# A nanobody against a Characoidei CARD protein, replacement by replacement

The surface covered by the starting nanobody was mostly a helical face of the target, with a hydrophobic middle, polar margins and a loop alongside. The target was a CARD domain-containing protein from Characoidei, possibly just one domain of it. All structures and binding outcomes here are computed predictions; none came from an assay.

Target sequence: LSADELSKVRLELIARVSEAVLKDVIDGLRSSNPPVLTGREANQILQANQVQEDRVGQLVDMVYNKGDVASVLMISILEQKDKHLTEKLDPEVKMNFKLQNNIFPC

Starting nanobody: QVQLVESGGGLVRPGGSLRLSCAASGSGVTLLDMGWYRQAPGKQRELVARISSSGSAKYADSVKGRFTISRDNAKNAVYLQMNSLKPEDTAVYYCNAIAKHGTYGNYWGQGTQVTVSS

Here is the predicted structure of the unmutated complex.
Amino acid sequence: LSADELSKVRLELIARVSEAVLKDVIDGLRSSNPPVLTGREANQILQANQVQEDRVGQLVDMVYNKGDVASVLMISILEQKDKHLTEKLDPEVKMNFKLQNNIFPC
Amino acid sequence: QVQLVESGGGLVRPGGSLRLSCAASGSGVTLLDMGWYRQAPGKQRELVARISSSGSAKYADSVKGRFTISRDNAKNAVYLQMNSLKPEDTAVYYCNAIAKHGTYGNYWGQGTQVTVSS
Repeated sequence: LSADELSKVRLELIARVSEAVLKDVIDGLRSSNPPVLTGREANQILQANQVQEDRVGQLVDMVYNKGDVASVLMISILEQKDKHLTEKLDPEVKMNFKLQNNIFPC
Repeated sequence: QVQLVESGGGLVRPGGSLRLSCAASGSGVTLLDMGWYRQAPGKQRELVARISSSGSAKYADSVKGRFTISRDNAKNAVYLQMNSLKPEDTAVYYCNAIAKHGTYGNYWGQGTQVTVSS
């Protein structure tokens, strides 16, 4: 999944990512090789926003601005931490099941 | 230590085909998302295709219908079948993988040259 794909699912992530999953994703992005988030960036997400949905939105926006591979890493961590959530986040999987074709939106 | 090794690049005439392979080495590696990127001289690296752990594939518009990405989880490998090659496909092709080996990581291969020329 690319950075463009992450932007398209932004609203779904805001609505569905739990506090526990958010913290796990941030930890994974901080400890990844190479790290995607710094400790300062993680603190900004968690401490500057009091509403959970704003925390998720800021996470998504930060990762999106870090590029395509960072976005794929985030989605891969999400798949590991909350499989049911990621089944709704992959529009290419839904498209393939419904249409049985290889059409890729830009 | 996750290492990706690409193969299958070469010189081919327009309209020809090549199959790129990328294998991951290292014990205890779980491959999550894998893909191919390419970089032509003087240009930025661009996505060619990606395939998720569930097998869902995404392609750049410029290669749709001509390229097919697949993976073999038993071999820790990802493949790119490139048909109907055009001179515009000339680039170094890089394998990329998101993997878990203790922590999560983003890994790149060394690149393999694909040249499409008359």

Numbering runs sequentially along each chain rather than following an antibody scheme, and every replacement was in the binder.

At the start, binder D33, R50, I98, N106 and W108 lay over the hydrophobic target residues V69, V72 and L73. Binder Y37 hydrogen-bonded to target D68, while the backbones of binder Y104 and N106, both in CDR3, bonded to the backbone of target loop residue N33.

## G105N

With G105N in CDR3, computed binding went up. The glycine had only grazed target N33 and L73, whereas asparagine hydrogen-bonded to target N33. The binder shifted, and its T103 gained hydrogen bonds to target S31. An amide probably suited this polar loop, and the replacement was carried forward.

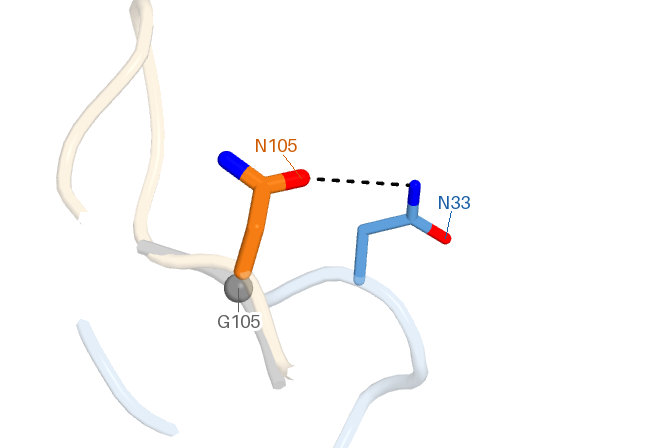
G105N beside target N33, with the old side chain gray, the new one orange and target residues blue. Throughout, dashed lines are the polar contacts of just the one model drawn; only those that persist from model to model count as bonds in the text.

## S53V

The CDR2 mutant S53V came out behind in the prediction. Serine had brushed target E79; valine made no lasting contact, although binder Y37 reached target V69 in the shifted pose. Losing a hydroxyl near an acidic residue may have mattered, but the contacts offered little explanation.

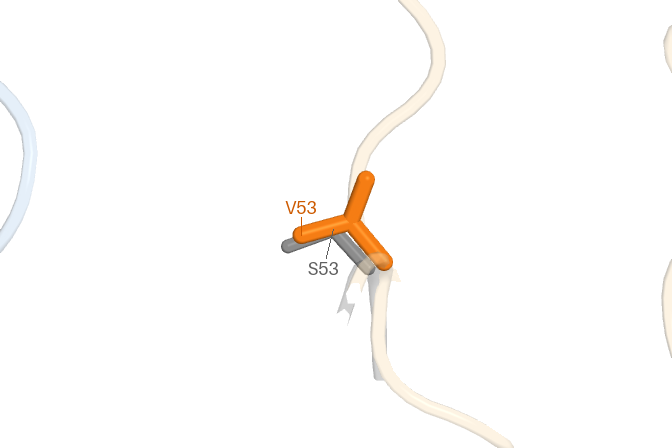
S53V, with the old binder laid onto the new pose and no target residue close enough to draw.

## D33E/I98R/Y104N

Computed binding fell steeply with D33E/I98R/Y104N, in CDR1 and CDR3. Binder D33 had rested on target V72, I98 on L73, and Y104 on G28 and I77. The mutant could not be placed reliably. Putting arginine against a hydrophobic patch was a plausible cause, though the three replacements could not be separated.

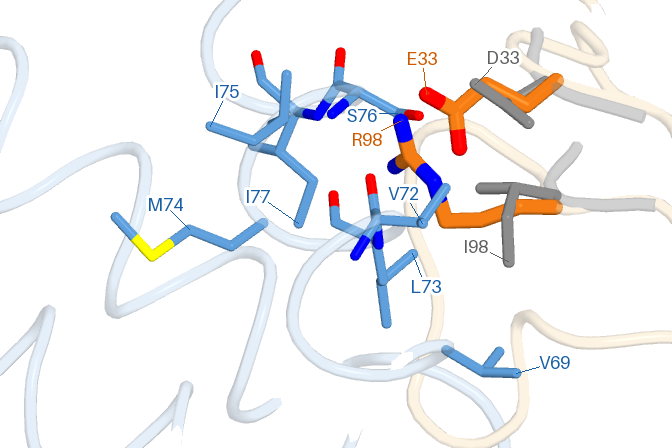
I98R and D33E laid onto the earlier design's pose, near target V69, V72, L73 and S76.

## S53Y

S53Y lowered computed binding. Despite its size, tyrosine only skimmed target E79 and Q80, adding little to serine's faint contact. Since valine had also fared worse, this CDR2 position seemed to prefer a small side chain, and serine stayed.

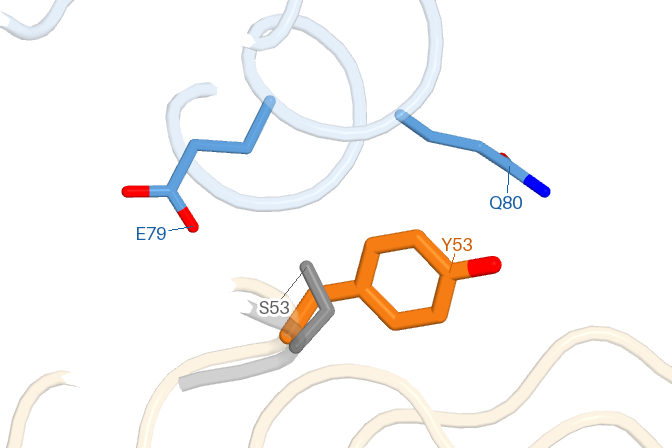
S53Y near target E79 and Q80, with the old binder laid onto the new pose.

## N106I

N106I, in CDR3, came out ahead in the prediction. Isoleucine kept the backbone bond to target N33 and the packing against V69, and added contact with P34. As the pose shifted, binder I98 reached target V72, and binder T103 traded its bonds to target S31 for one to N33. A hydrocarbon side chain likely fitted better between proline and valine than an amide had. G105N/N106I became the best design so far.

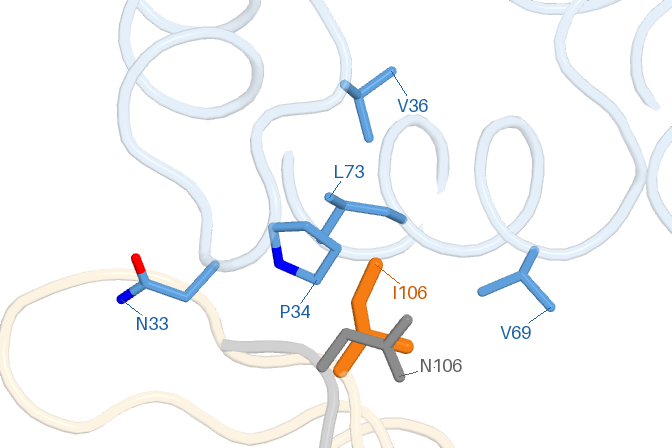
N106I among target N33, P34, V36, V69 and L73.

## S52N/K100D/N105G

S52N/K100D/N105G left computed binding about level. In CDR2, position 52 still just brushed target E79. In CDR3, aspartate removed a positive charge near target K81, while glycine gave up the hydrogen bond to target N33. The pose shifted, and binder Y104 bonded to target Q80. Gains and losses may have cancelled, and none of these replacements was kept.

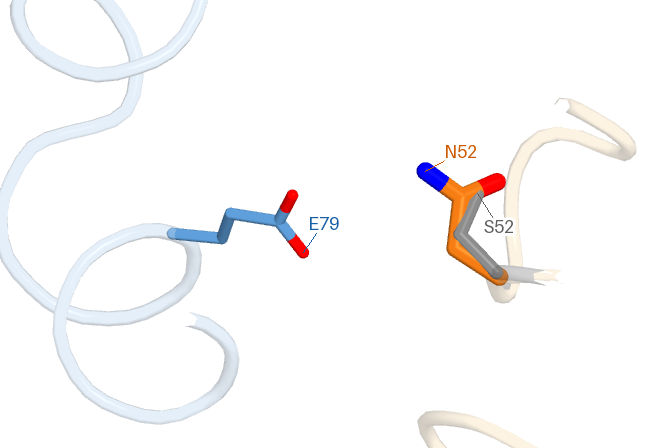
S52N near target E79, with the old binder laid onto the new pose.

## Y104L

Computed binding went down with Y104L. This CDR3 tyrosine had lain against target G28, L73 and I77, with its backbone bonded to target N33. Leucine settled against target S76, I77 and Q80 without that bond, and binder T103 and N105 lost their bonds to the loop too. The leucine apparently offered nothing to replace this polar anchoring.

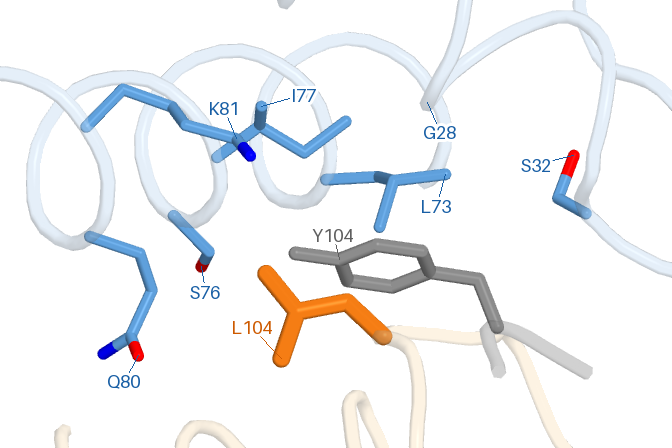
Y104L among target G28, L73, S76, I77 and Q80.

## L32R/R50M/S54N

The mutant L32R/R50M/S54N finished far behind in the prediction. Binder L32 in CDR1 had leaned on target Q80, and R50 in CDR2 on target V72, while S54 had no regular partner. No dependable pose emerged afterwards. Disturbing two contacting residues may have been too much, but no single replacement could be blamed.

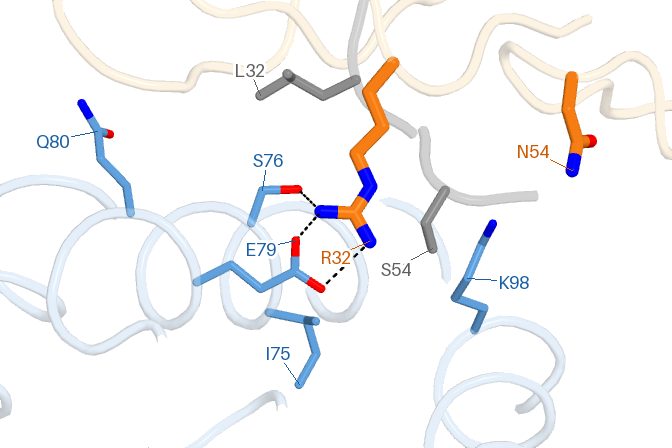
L32R and S54N, with target I75, S76, E79, Q80 and K98.

## A57S

A57S made no real difference to computed binding. Neither side chain at this CDR2 position stayed in touch with the target, so the added hydroxyl had no partner there. Binder I106 picked up target L73 in a shifted pose, and alanine was retained.

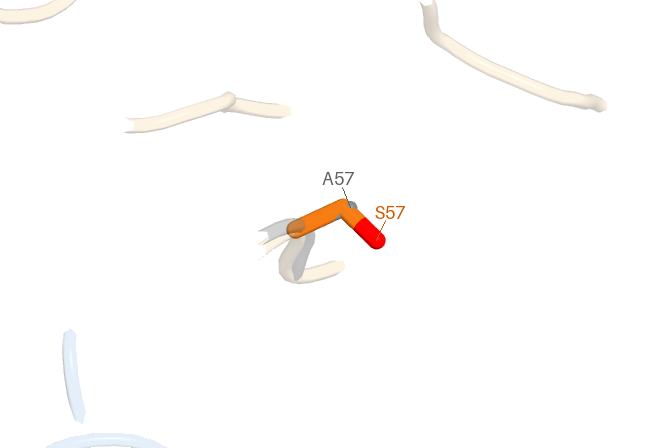
A57S, with the old binder laid onto the new pose and no target residue within drawing range.

## Y104N

On its own, Y104N came out roughly even in the prediction. Asparagine lost tyrosine's contacts with target G28, L73 and N33, but kept I77 and hydrogen-bonded to S76 and Q80. Binder N105 now bonded to the backbone of target N33. These bonds may have supplied the compensation that leucine lacked. The result also cast suspicion on D33E or I98R in the earlier triple mutant, although the background differed. Tyrosine stayed.

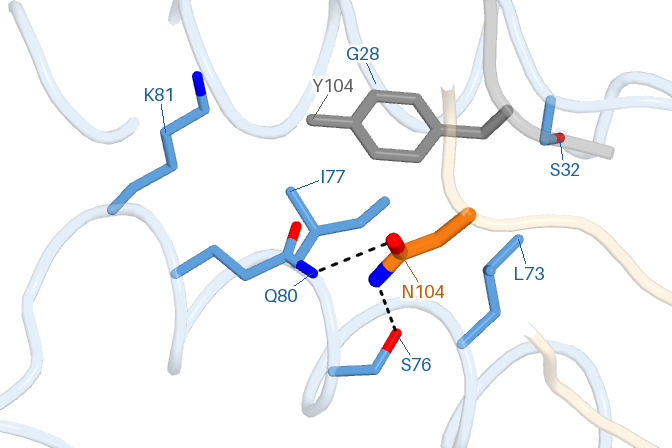
Y104N among target G28, L73, S76, I77 and Q80.

## S56I

Computed binding held steady with S56I in CDR2. Serine had grazed target D90, and isoleucine found no consistent partner. Binder T103 lost its bond to target N33 without evident cost. The extra hydrophobic bulk seemed to have nothing to cover, and it was not adopted.

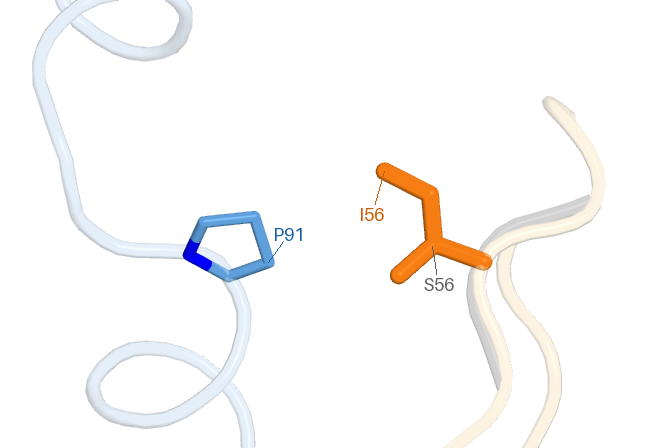
S56I near target P91, with the old binder laid onto the new pose.

## D33Y

D33Y, in CDR1, neither raised nor lowered computed binding appreciably. Tyrosine kept aspartate's contact with target V72, added S76 and hydrogen-bonded to E79. The pose shifted, and binder T103 lost its bond to target N33. Added contacts did not amount to a predicted gain, so the replacement was set aside.

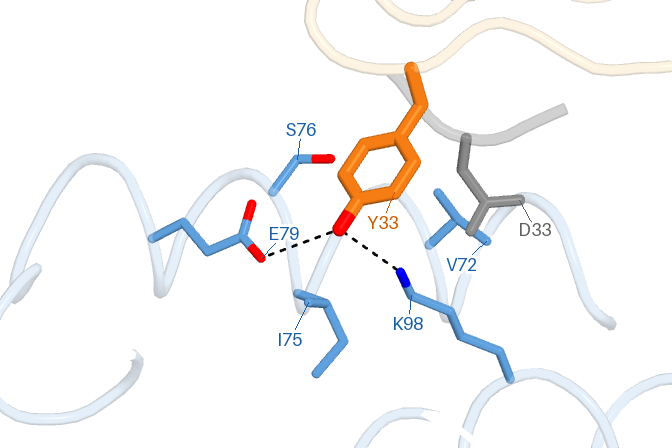
D33Y with target V72, I75, S76, E79 and K98.

## D33N/G55V/Y59W

Computed binding rose with D33N/G55V/Y59W. Binder N33 sat on target V72 as aspartate had, but without the charge. In CDR2, two previously unengaged positions met the target's C-terminal region: V55 lay against target F97 and F104, and W59 against C106. With the shift in pose, binder I51 and A57 also reached target F104, and binder K64 reached C106. The wider hydrophobic interface may have helped, though no replacement could be credited alone. All three joined the best design so far.

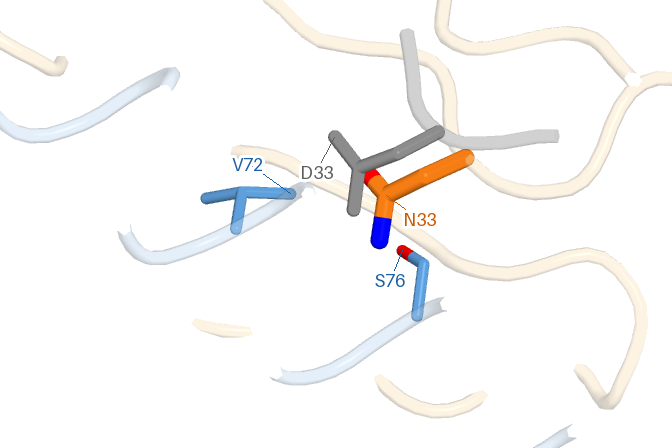
D33N beside target V72 and S76.

## V55A

Trimming this CDR2 position with V55A left the prediction about where it was. Alanine gave up valine's contacts with target F97 and F104 and merely brushed N101. Binder I51, A57 and K64 also lost their C-terminal contacts. Valine was kept, but its packing seemed not to be essential to the preceding gain.

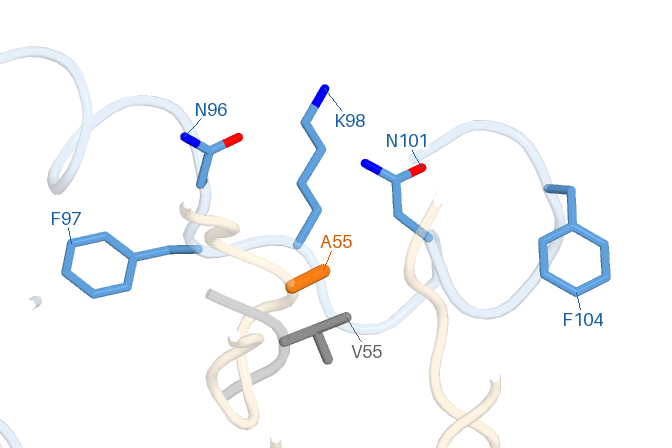
V55A with target N96, F97, K98, N101 and F104.

## V55L

V55L tied with the best design so far in the prediction. Leucine kept target F97 and exchanged F104 for N102, while binder K64 lost target C106. With alanine, valine and leucine all similar, the position appeared tolerant of size, and valine remained.

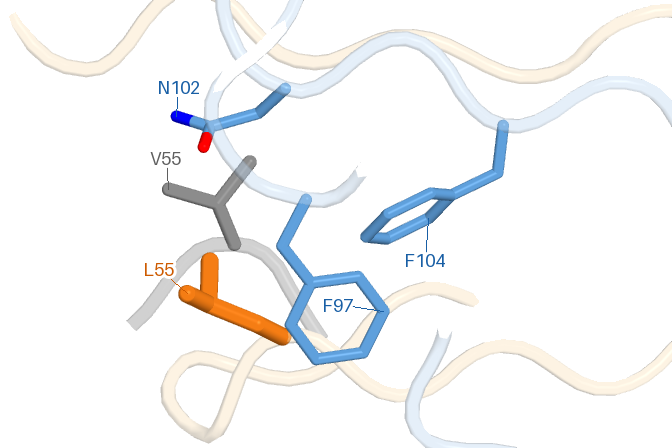
V55L beside target F97, N102 and F104.

## S56V

Computed binding hardly moved with S56V. Serine had rested against target V93, which valine only grazed, and binder I51, V55 and A57 lost target F104. As with isoleucine earlier, a hydrophobic side chain offered no evident advantage at this CDR2 position, so serine stayed.

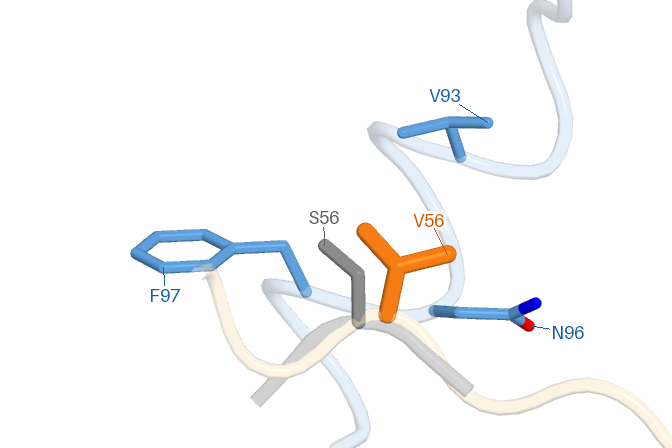
S56V near target V93, N96 and F97.

## R50P/W59Y/N105R

R50P/W59Y/N105R fell behind in the prediction and bound in a different modelled pose. In CDR2, proline met target M95 where arginine had met V72, and tyrosine lost tryptophan's contact with target C106. In CDR3, arginine lay against target N33 without asparagine's hydrogen bond. Proline may also have strained the binder's backbone, but the causes could not be told apart, and the mutant was dropped.

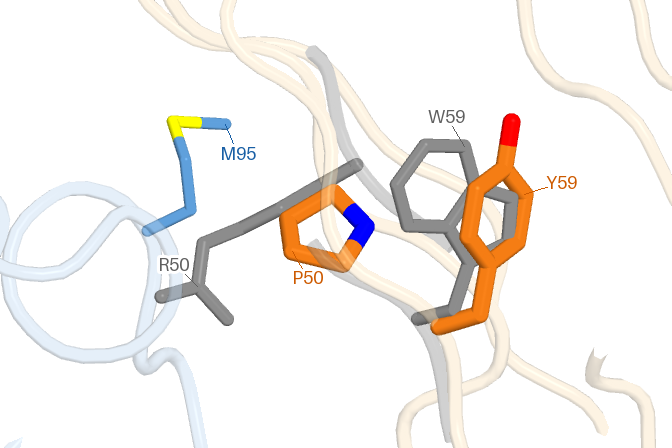
R50P and W59Y, with target M95 and the old binder laid onto the new pose.

## The final design

The best design overall carried D33N/G55V/Y59W/G105N/N106I. It came out far ahead of the start in the prediction, with moderate confidence in its modelled interface.

Final nanobody: QVQLVESGGGLVRPGGSLRLSCAASGSGVTLLNMGWYRQAPGKQRELVARISSSVSAKWADSVKGRFTISRDNAKNAVYLQMNSLKPEDTAVYYCNAIAKHGTYNIYWGQGTQVTVSS

Besides covering the helical face and loop, it ran along the target's C-terminal strand. The backbones of binder G65 and F67 bonded to target C106, and that of binder I69 to target F104, resembling the pairing of two strands.

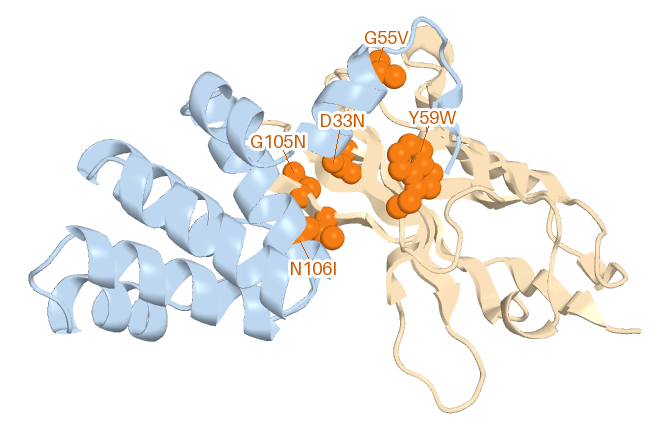
The final complex, with the target pale blue, the binder pale orange and side chains that differ from the start as orange spheres.

## What this target wants from a binder

The predictions favored a CDR3 fastened to the loop around target N33. The clearest gains came from a hydrogen-bonding asparagine at binder 105 and a hydrophobic isoleucine at binder 106, between target P34 and V69. Binder 104 did best with side chains able to hydrogen-bond, tyrosine or asparagine, rather than leucine.

On the helical face, the favored design kept binder I98 and R50 over the patch around target V72, L32 against target Q80, and Y37 bonded to target D68. Binder N33, V55 and W59 were favored as a group that came with reach to the C-terminal strand, although position 55 accepted several aliphatic sizes.

The predictions argued against enlarging binder S53 and against the combinations that replaced I98 or R50, and they gave no reward for hydrophobic bulk at binder 56.